# Changing a minibinder against an addiction module killer protein

The target is an addiction module killer protein from Bacteroidota.

Target sequence: MLVKFNNDYLEKLYEGKTVKGKPRYSEQVIKKFVQKVTILKNVENSIALYQFRGLNFEELKGDKKGVYSIRIDLSYRLEFRLQNDMITLTEIVTIDDMTHHYQ

Starting binder sequence: MRENIKKLSYELLRLIDRGQIDAEGAYRAAGFIIKAFIRGSGQEEKGEAFLDELEAIHSDKGLSDAEQKEAIKVILKRLIAELEQ

Computed backbone of the complex, before any changes:
């Protein structure tokens, strides 16, 4: 799928760039984040995500209805929107945040 | 929106036919597709009926994984037929 970032901090982390200030995530979380974003880039469509039980791909509820998530590790989830390119029918992932889950 | 929902439905049918998804994955994927059908078409009553059928398949302990996947394929084919009207 096509992947975009609506989060400059996460985009810099994915690109391996140095970010200013106190690190928000451990190196282990960053490695998992990069791996999971790479999966999103390499799958052809969102249905393929349901082949990966460990991703726990799901729509969020309540105030975040219409936002989707995948699991990064035991502590973090990646939050993103899904849109369709009406010409190519390519799905577009826009990454918004990486947050604690189970909270 | 109709064309993308049909594309995703055909993709799930393909995964089932190739043995590349289990019954739980197929259930979750079908739920995602039916919810997209409701949003794209506004046919809440038909979409809720599809969701009810899907839930009945998933909760039926008398069905094997293979039987659940075949029943999910029937739902997907009916959904595609609704999109082609």
């Amino acid at each position: 799928m096509l992947v975009k970032f609506n989060n400059d901090y996460l985009e810099k982390l994915y690109e391996g760039k140095t970010v200013k200030g106190k690190p928000r995530y451990s190196e282990q979380v960053i490695k998992k984040f990069v791996q999971k974003v790479t999966i999103l880039k390499n799958v052809e469509n969102s249905i393929a995500l349901y082949q990966f039980r460990g991703l726990n791909f799901e729509e969020l509820k309540g105030d975040k209805k219409g936002v989707y998530s995948i699991r990064i590790d035991l502590s973090y989830r990646l939050e993103f929107r899904l849109q369709n390119d009406m010409i190519t029918l390519t799905e577009i992932v826009t990454i918004d945040d990486m947050t604690h889950h189970y909270q | 929106m109709r064309e993308n929902i049909k594309k995703l439905s055909y993709e799930l049918l393909r995964l089932i036919d190739r043995g590349q998804i289990d019954a739980e994955g197929a259930y979750r994927a079908a739920g995602f597709i039916i919810k997209a059908f409701i949003r794209g078409s506004g046919q809440e009553e038909k979409g809720e009926a599809f969701l009810d059928e899907l839930e009945a398949i998933h909760s039926d302990k008398g069905l094997s994984d293979a039987e659940q996947k075949e029943a999910i394929k029937v739902i997907l084919k009916r959904l595609i037929a609704e999109l082609e009207q």

All structures and binding outcomes here are computed predictions, not measurements.

## Candidate 1: K7→I/F32→L

Q: Suppose the starting binder carries K7→I/F32→L. Is it predicted to become a poorer binder?

A: Yes, a far poorer one. In the starting design, our first baseline, binder K7 in helix 1 hydrogen-bonds to the backbone of target L89, while binder F32 in helix 2 nestles among target S46, I47, Y50, Y68 and L82. Isoleucine's side chain cannot hydrogen-bond, and leucine lacks the broad ring. Either loss could matter, but the candidate cannot be placed reliably on the target.

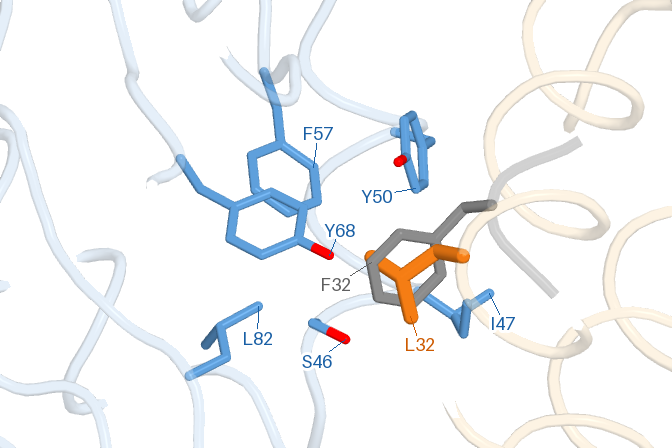
Binder F32→L near target I47, Y50, Y68 and L82, with the old side chain gray, the new one orange and target residues blue. Throughout, dashed lines are the polar contacts of just the one model drawn; only those that persist from model to model count as bonds in the text.

## Candidate 2: L12→V/Q20→L

Q: If you try L12→V/Q20→L, what outcome for binding do you anticipate?

A: A large predicted decline. Binder L12 in helix 1 rests against target I47, and binder loop residue Q20 makes a backbone hydrogen bond to target Q51. Valine may be too short to maintain the packing, but with paired changes and no dependable complex, the cause stays open.

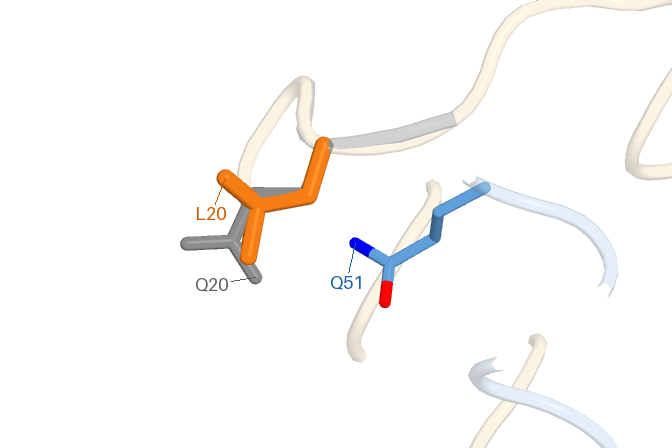
Binder Q20→L beside target Q51, with the candidate laid onto the baseline's pose.

## Candidate 3: E24→K/A29→V

Q: Is the E24→K/A29→V candidate likely to gain or lose affinity?

A: It is predicted to lose a great deal. In helix 2, binder E24 only grazes target R53, whereas K24 forms a salt bridge with target E59. Binder A29 touches target I47 and Y50, but V29 keeps only I47. The binder shifts, and its helix 1 gives up contacts with target N45, I47 and Q51 while others form. Valine's bulk may be responsible, though neither change is tested alone.

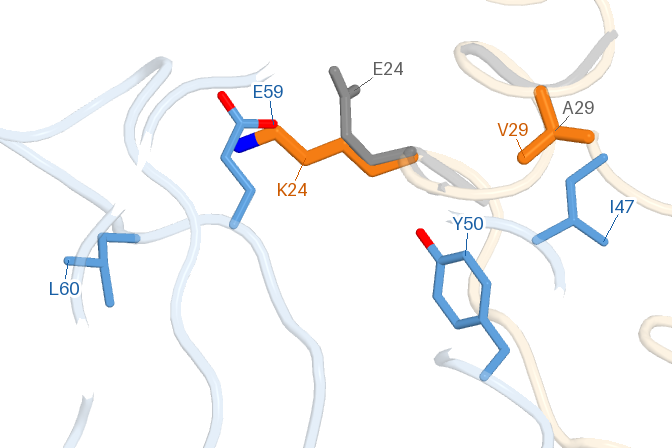
Binder E24→K/A29→V with target I47, Y50 and E59, the old binder laid onto the new pose.

## Candidate 4: N4→M

Q: Does N4→M leave predicted binding unchanged?

A: No, predicted binding goes up sharply. Binder N4, early in helix 1, touches and hydrogen-bonds to target N84. Methionine gives up that bond but spreads across target N84, M86, L89 and T90. A longer, flexible, nonpolar side chain probably suits this partly hydrophobic patch better. This candidate becomes the baseline.

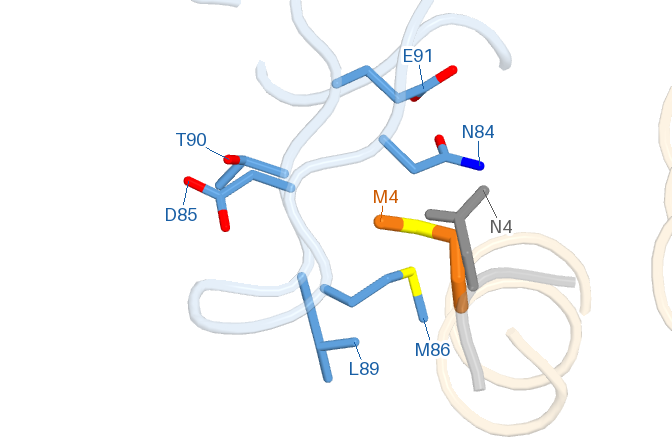
Binder N4→M among target N84, M86, L89 and T90.

## Candidate 5: R28→Y

Q: Suppose R28→Y is present. Should we expect a poorer binder?

A: Yes, a much poorer one is predicted. Binder R28 in helix 2 lies against target Y50 and hydrogen-bonds to target N56. Tyrosine replaces a flexible, positive side chain with a rigid, neutral ring, which may fit badly here. No trustworthy bound arrangement emerges to confirm that.

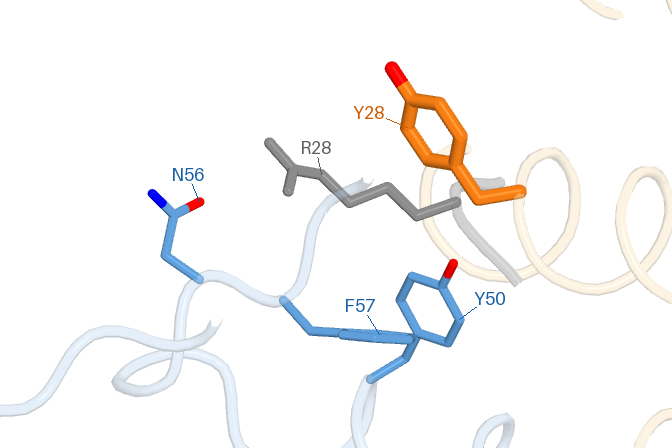
Binder R28→Y near target Y50, N56 and F57.

## Candidate 6: D22→G/R28→L

Q: What do you anticipate for binding if you try D22→G/R28→L?

A: A steep decline in modelled binding. Glycine removes the binder loop's carboxylate that pairs with target R53, and leucine cannot reproduce binder R28's hydrogen bond to target N56. Both losses are plausible causes, but the candidate's placement is too uncertain to examine.

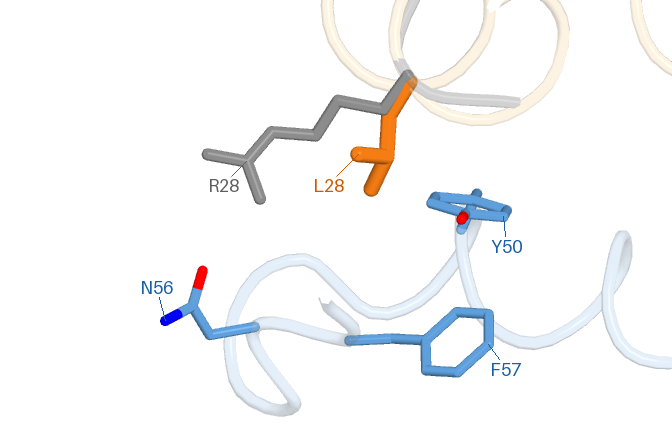
Binder R28→L near target Y50, N56 and F57, with the candidate laid onto the baseline's pose.

## Candidate 7: E24→Y/R28→A

Q: How do you assess E24→Y/R28→A: likely to gain affinity or lose it?

A: A heavy loss is predicted. In this baseline, binder E24 leans on target R53; Y24 finds no lasting partner. Binder A28 still touches target Y50 but loses the hydrogen bond to target N56, and binder Q20's bond to target Q51 also goes. Touching Y50 may not be enough at position 28, although the second change clouds that inference.

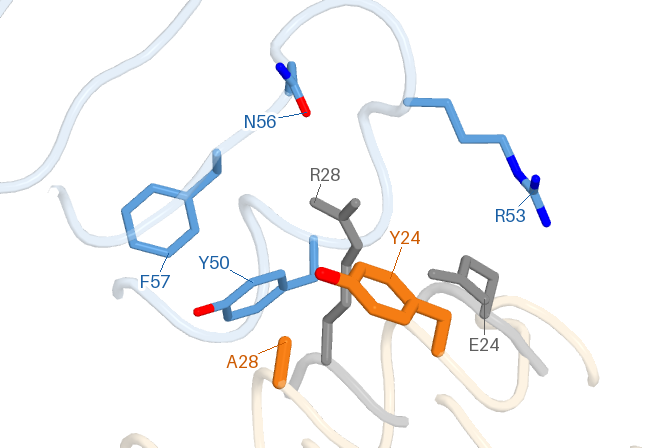
Binder E24→Y/R28→A with target Y50, R53, N56 and F57.

## Candidate 8: E11→T/A71→K

Q: Does binding stay the same with E11→T/A71→K?

A: No, computed binding goes up. Binder E11 in helix 1 touches target I47 but sits near the like charge of target E44. Threonine keeps the I47 contact and both touches and hydrogen-bonds to target N45, while binder R14 gains a salt bridge with target E44. Binder position 71, in helix 4, has no steady target contact before or after. Relieved repulsion and a better fit at position 11 are plausible reasons, but the changes are not separated. Both join N4→M in the baseline.

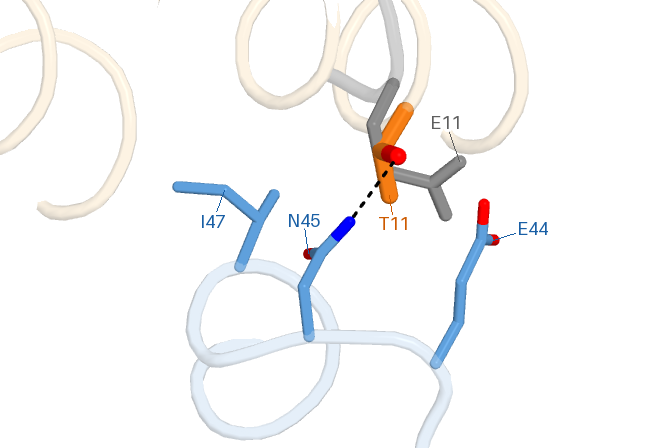
Binder E11→T beside target E44, N45 and I47.

## Candidate 9: T11→M

Q: Suppose we introduce T11→M. Does the prediction show a poorer binder?

A: Yes, a far poorer one. Methionine loses threonine's hydrogen bond to target N45 and lies against target I47, A48 and Q51. The binder shifts, and despite new contacts elsewhere, its M4 leaves target N84 and M86. A short polar side chain seems to seat helix 1 better than a long one.

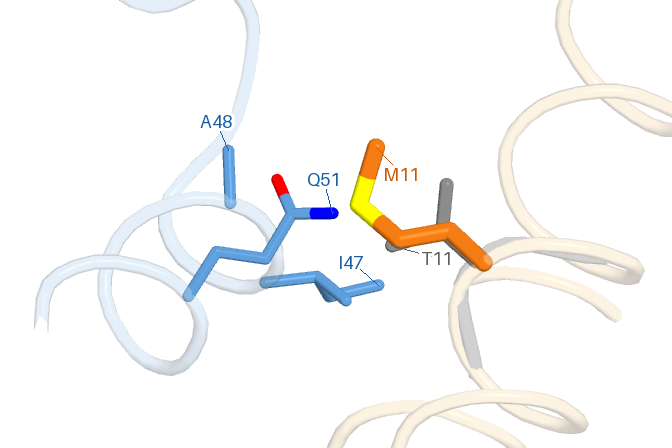
Binder T11→M with target I47, A48 and Q51, the old binder laid onto the new pose.

## Candidate 10: F32→L

Q: If you try F32→L alone, what outcome do you expect?

A: A decline in predicted binding. Binder F32 now reaches target I47, Y50, F57, Y68 and L82; leucine retains only Y50 and F57. Binder L15 picks up target I47, but binder Q20 loses its bond to target Q51. The aromatic ring probably fills this hydrophobic site more completely.

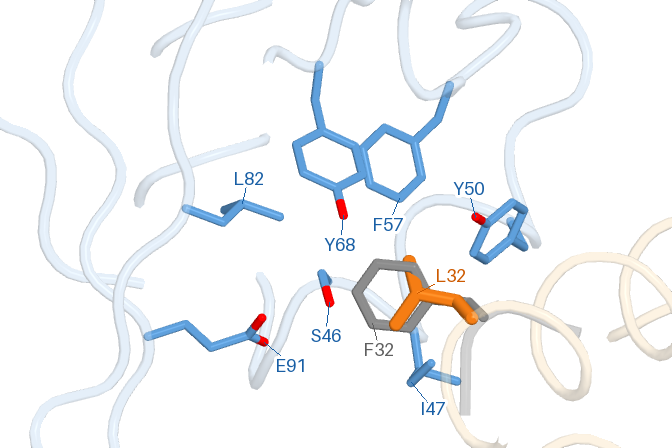
Binder F32→L among target I47, Y50, F57, Y68 and L82.

## Candidate 11: E44→R

Q: Is E44→R in the binder likely to raise or lower affinity?

A: Likely neither; predicted affinity holds. The binder's own E44, in helix 3, makes no persistent contact with the target, and neither does arginine. That probably explains why reversing the charge matters so little. The baseline keeps glutamate.

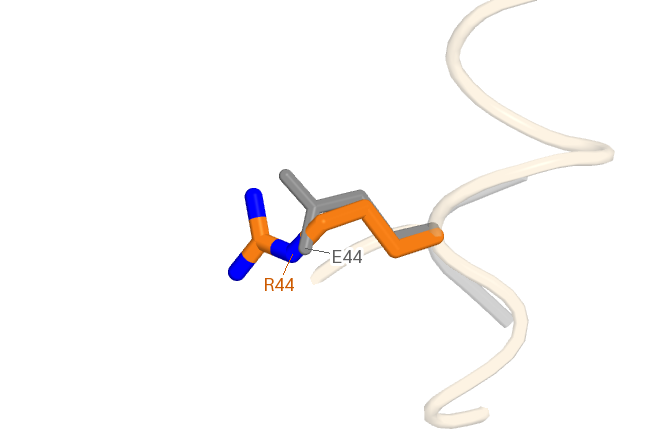
Binder E44→R, with no target residue close enough to draw.

## Candidate 12: Q20→E

Q: Does Q20→E leave binding unchanged?

A: Yes, modelled binding is essentially unchanged. Both residues make the same backbone hydrogen bond to target Q51. A bond through the main chain can plausibly survive a swap between similarly shaped side chains. The change is not carried forward.

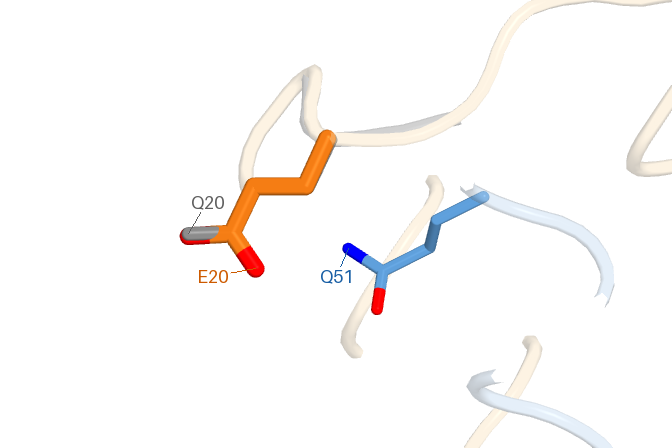
Binder Q20→E beside target Q51.

## Candidate 13: L8→A

Q: Suppose the binder has L8→A. Is it expected to bind more poorly?

A: Yes, poorer binding is predicted. Binder L8 in helix 1 covers target N45 and I47, while alanine reaches only I47. Binder L12 also loses target I47, and binder Q20 loses its bond to target Q51. Leucine's bulk may help keep its neighbours in place.

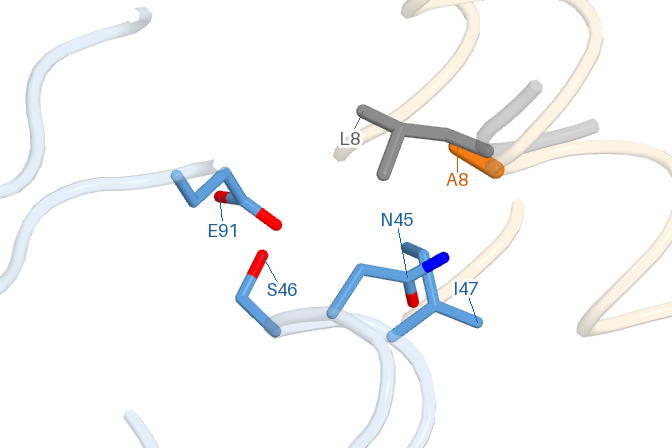
Binder L8→A near target N45, S46, I47 and E91.

## Candidate 14: R28→K

Q: What outcome do you anticipate from trying R28→K?

A: Essentially no predicted change. In this baseline, binder R28 rests on target Y50 and hydrogen-bonds to the backbone of target F57. Lysine keeps the packing without the bond. Set beside the tyrosine, leucine and alanine candidates, this suggests that length, flexibility and positive charge matter more than the particular bond. The baseline retains arginine.

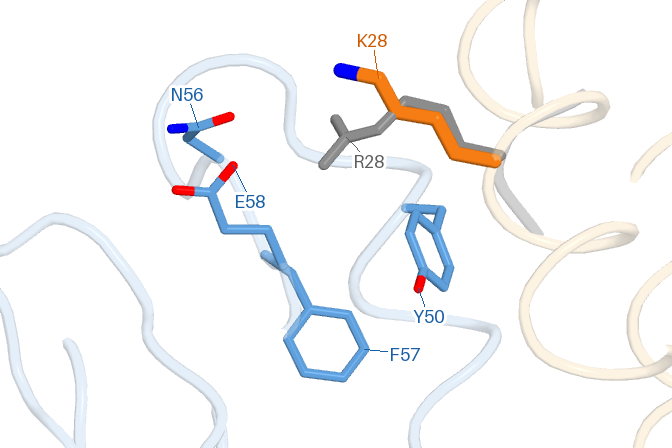
Binder R28→K near target Y50, N56, F57 and E58.

## Candidate 15: I21→P/A29→E

Q: Would you judge I21→P/A29→E likely to gain or lose affinity?

A: It is expected to lose a lot. Binder loop residue I21 touches target Y50, and binder A29 tucks against target I47 and Y50. Proline could distort the loop, while glutamate brings bulk and charge to a nonpolar contact. Without a reliable complex, both explanations remain guesses.

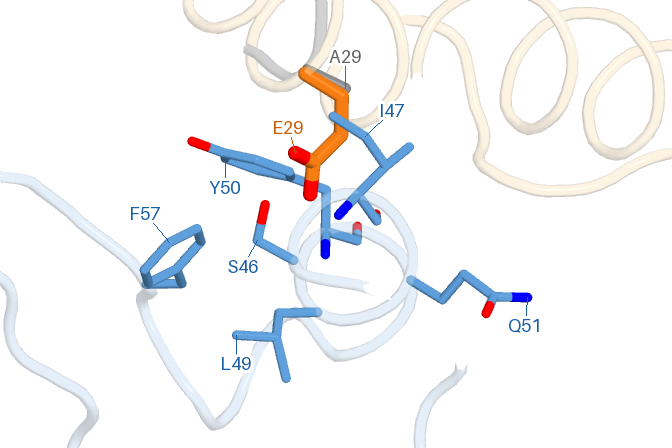
Binder A29→E near target I47, Y50 and Q51, with the candidate laid onto the baseline's pose.

## Candidate 16: I21→W/A29→L

Q: Is binding unaffected by I21→W/A29→L?

A: No, predicted binding falls sharply, and the binder's position is again uncertain. Both replacements are hydrophobic but larger, so they may crowd target Y50. Every candidate that enlarges binder A29 fares badly, suggesting limited room, though each carries another change too.

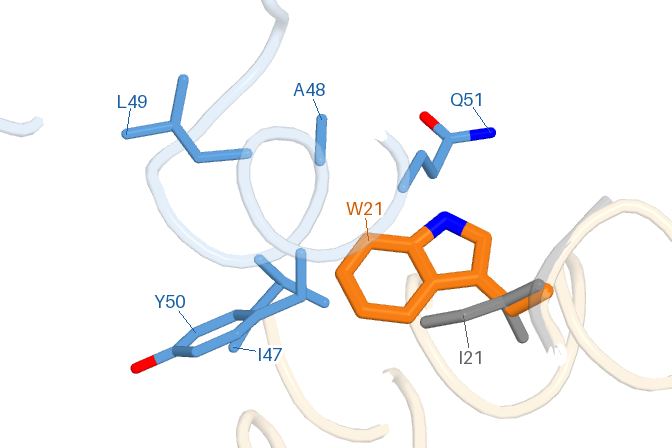
Binder I21→W near target I47, Y50 and Q51, with the candidate laid onto the baseline's pose.

## Candidate 17: M1→H/K7→Y

Q: Suppose M1→H/K7→Y is present. Is a poorer binder predicted?

A: Yes, a poorer one. At the binder's tip, histidine touches target M86 as methionine does. Binder Y7 hydrogen-bonds to target E44 and touches target E44, N45 and L89, but lacks lysine's bond to the L89 backbone. Binder E3 also loses target L89, and binder M4 loses target T90. The new contacts apparently fail to offset these losses, though neither change can be singled out.

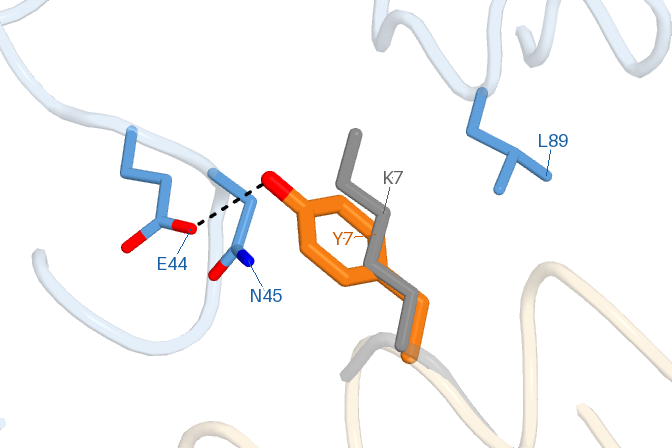
Binder K7→Y beside target E44, N45 and L89.

## The resulting design: N4→M/E11→T/A71→K

Candidate 8 is the best overall, with far better predicted binding than the start and a confidently modelled interface.

Final binder sequence: MREMIKKLSYTLLRLIDRGQIDAEGAYRAAGFIIKAFIRGSGQEEKGEAFLDELEAIHSDKGLSDAEQKEKIKVILKRLIAELEQ

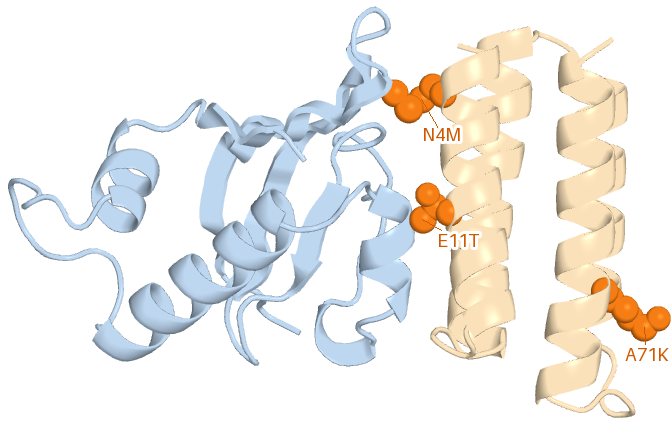
The whole final complex, with the target pale blue, the binder pale orange and the N4→M/E11→T/A71→K side chains as orange spheres.

## What this target wants from a binder

The predictions favor hydrophobic packing around target I47 and Y50, supplied by binder L8, L12, I21, A29, F32 and I33. Single changes support an aromatic ring at binder position 32 and leucine's bulk at 8; paired changes suggest keeping 29 small.

Around that core, they favor a long nonpolar side chain at binder position 4, reaching target M86 and L89, and arginine or lysine at binder position 28, lying against target Y50. Binder position 11 seems best short, neutral and able to hydrogen-bond to target N45. The modelled edges are held by binder K7 with the target L89 backbone, binder R14 with target E44, binder D22 with target R53, and the backbone at binder position 20 with target Q51.

In the binder, the predictions argue against shrinking positions 8 or 32, putting tyrosine at 28, or placing methionine at 11. More tentatively, they discourage extra bulk at 21 and 29, and negative charge beside target E44.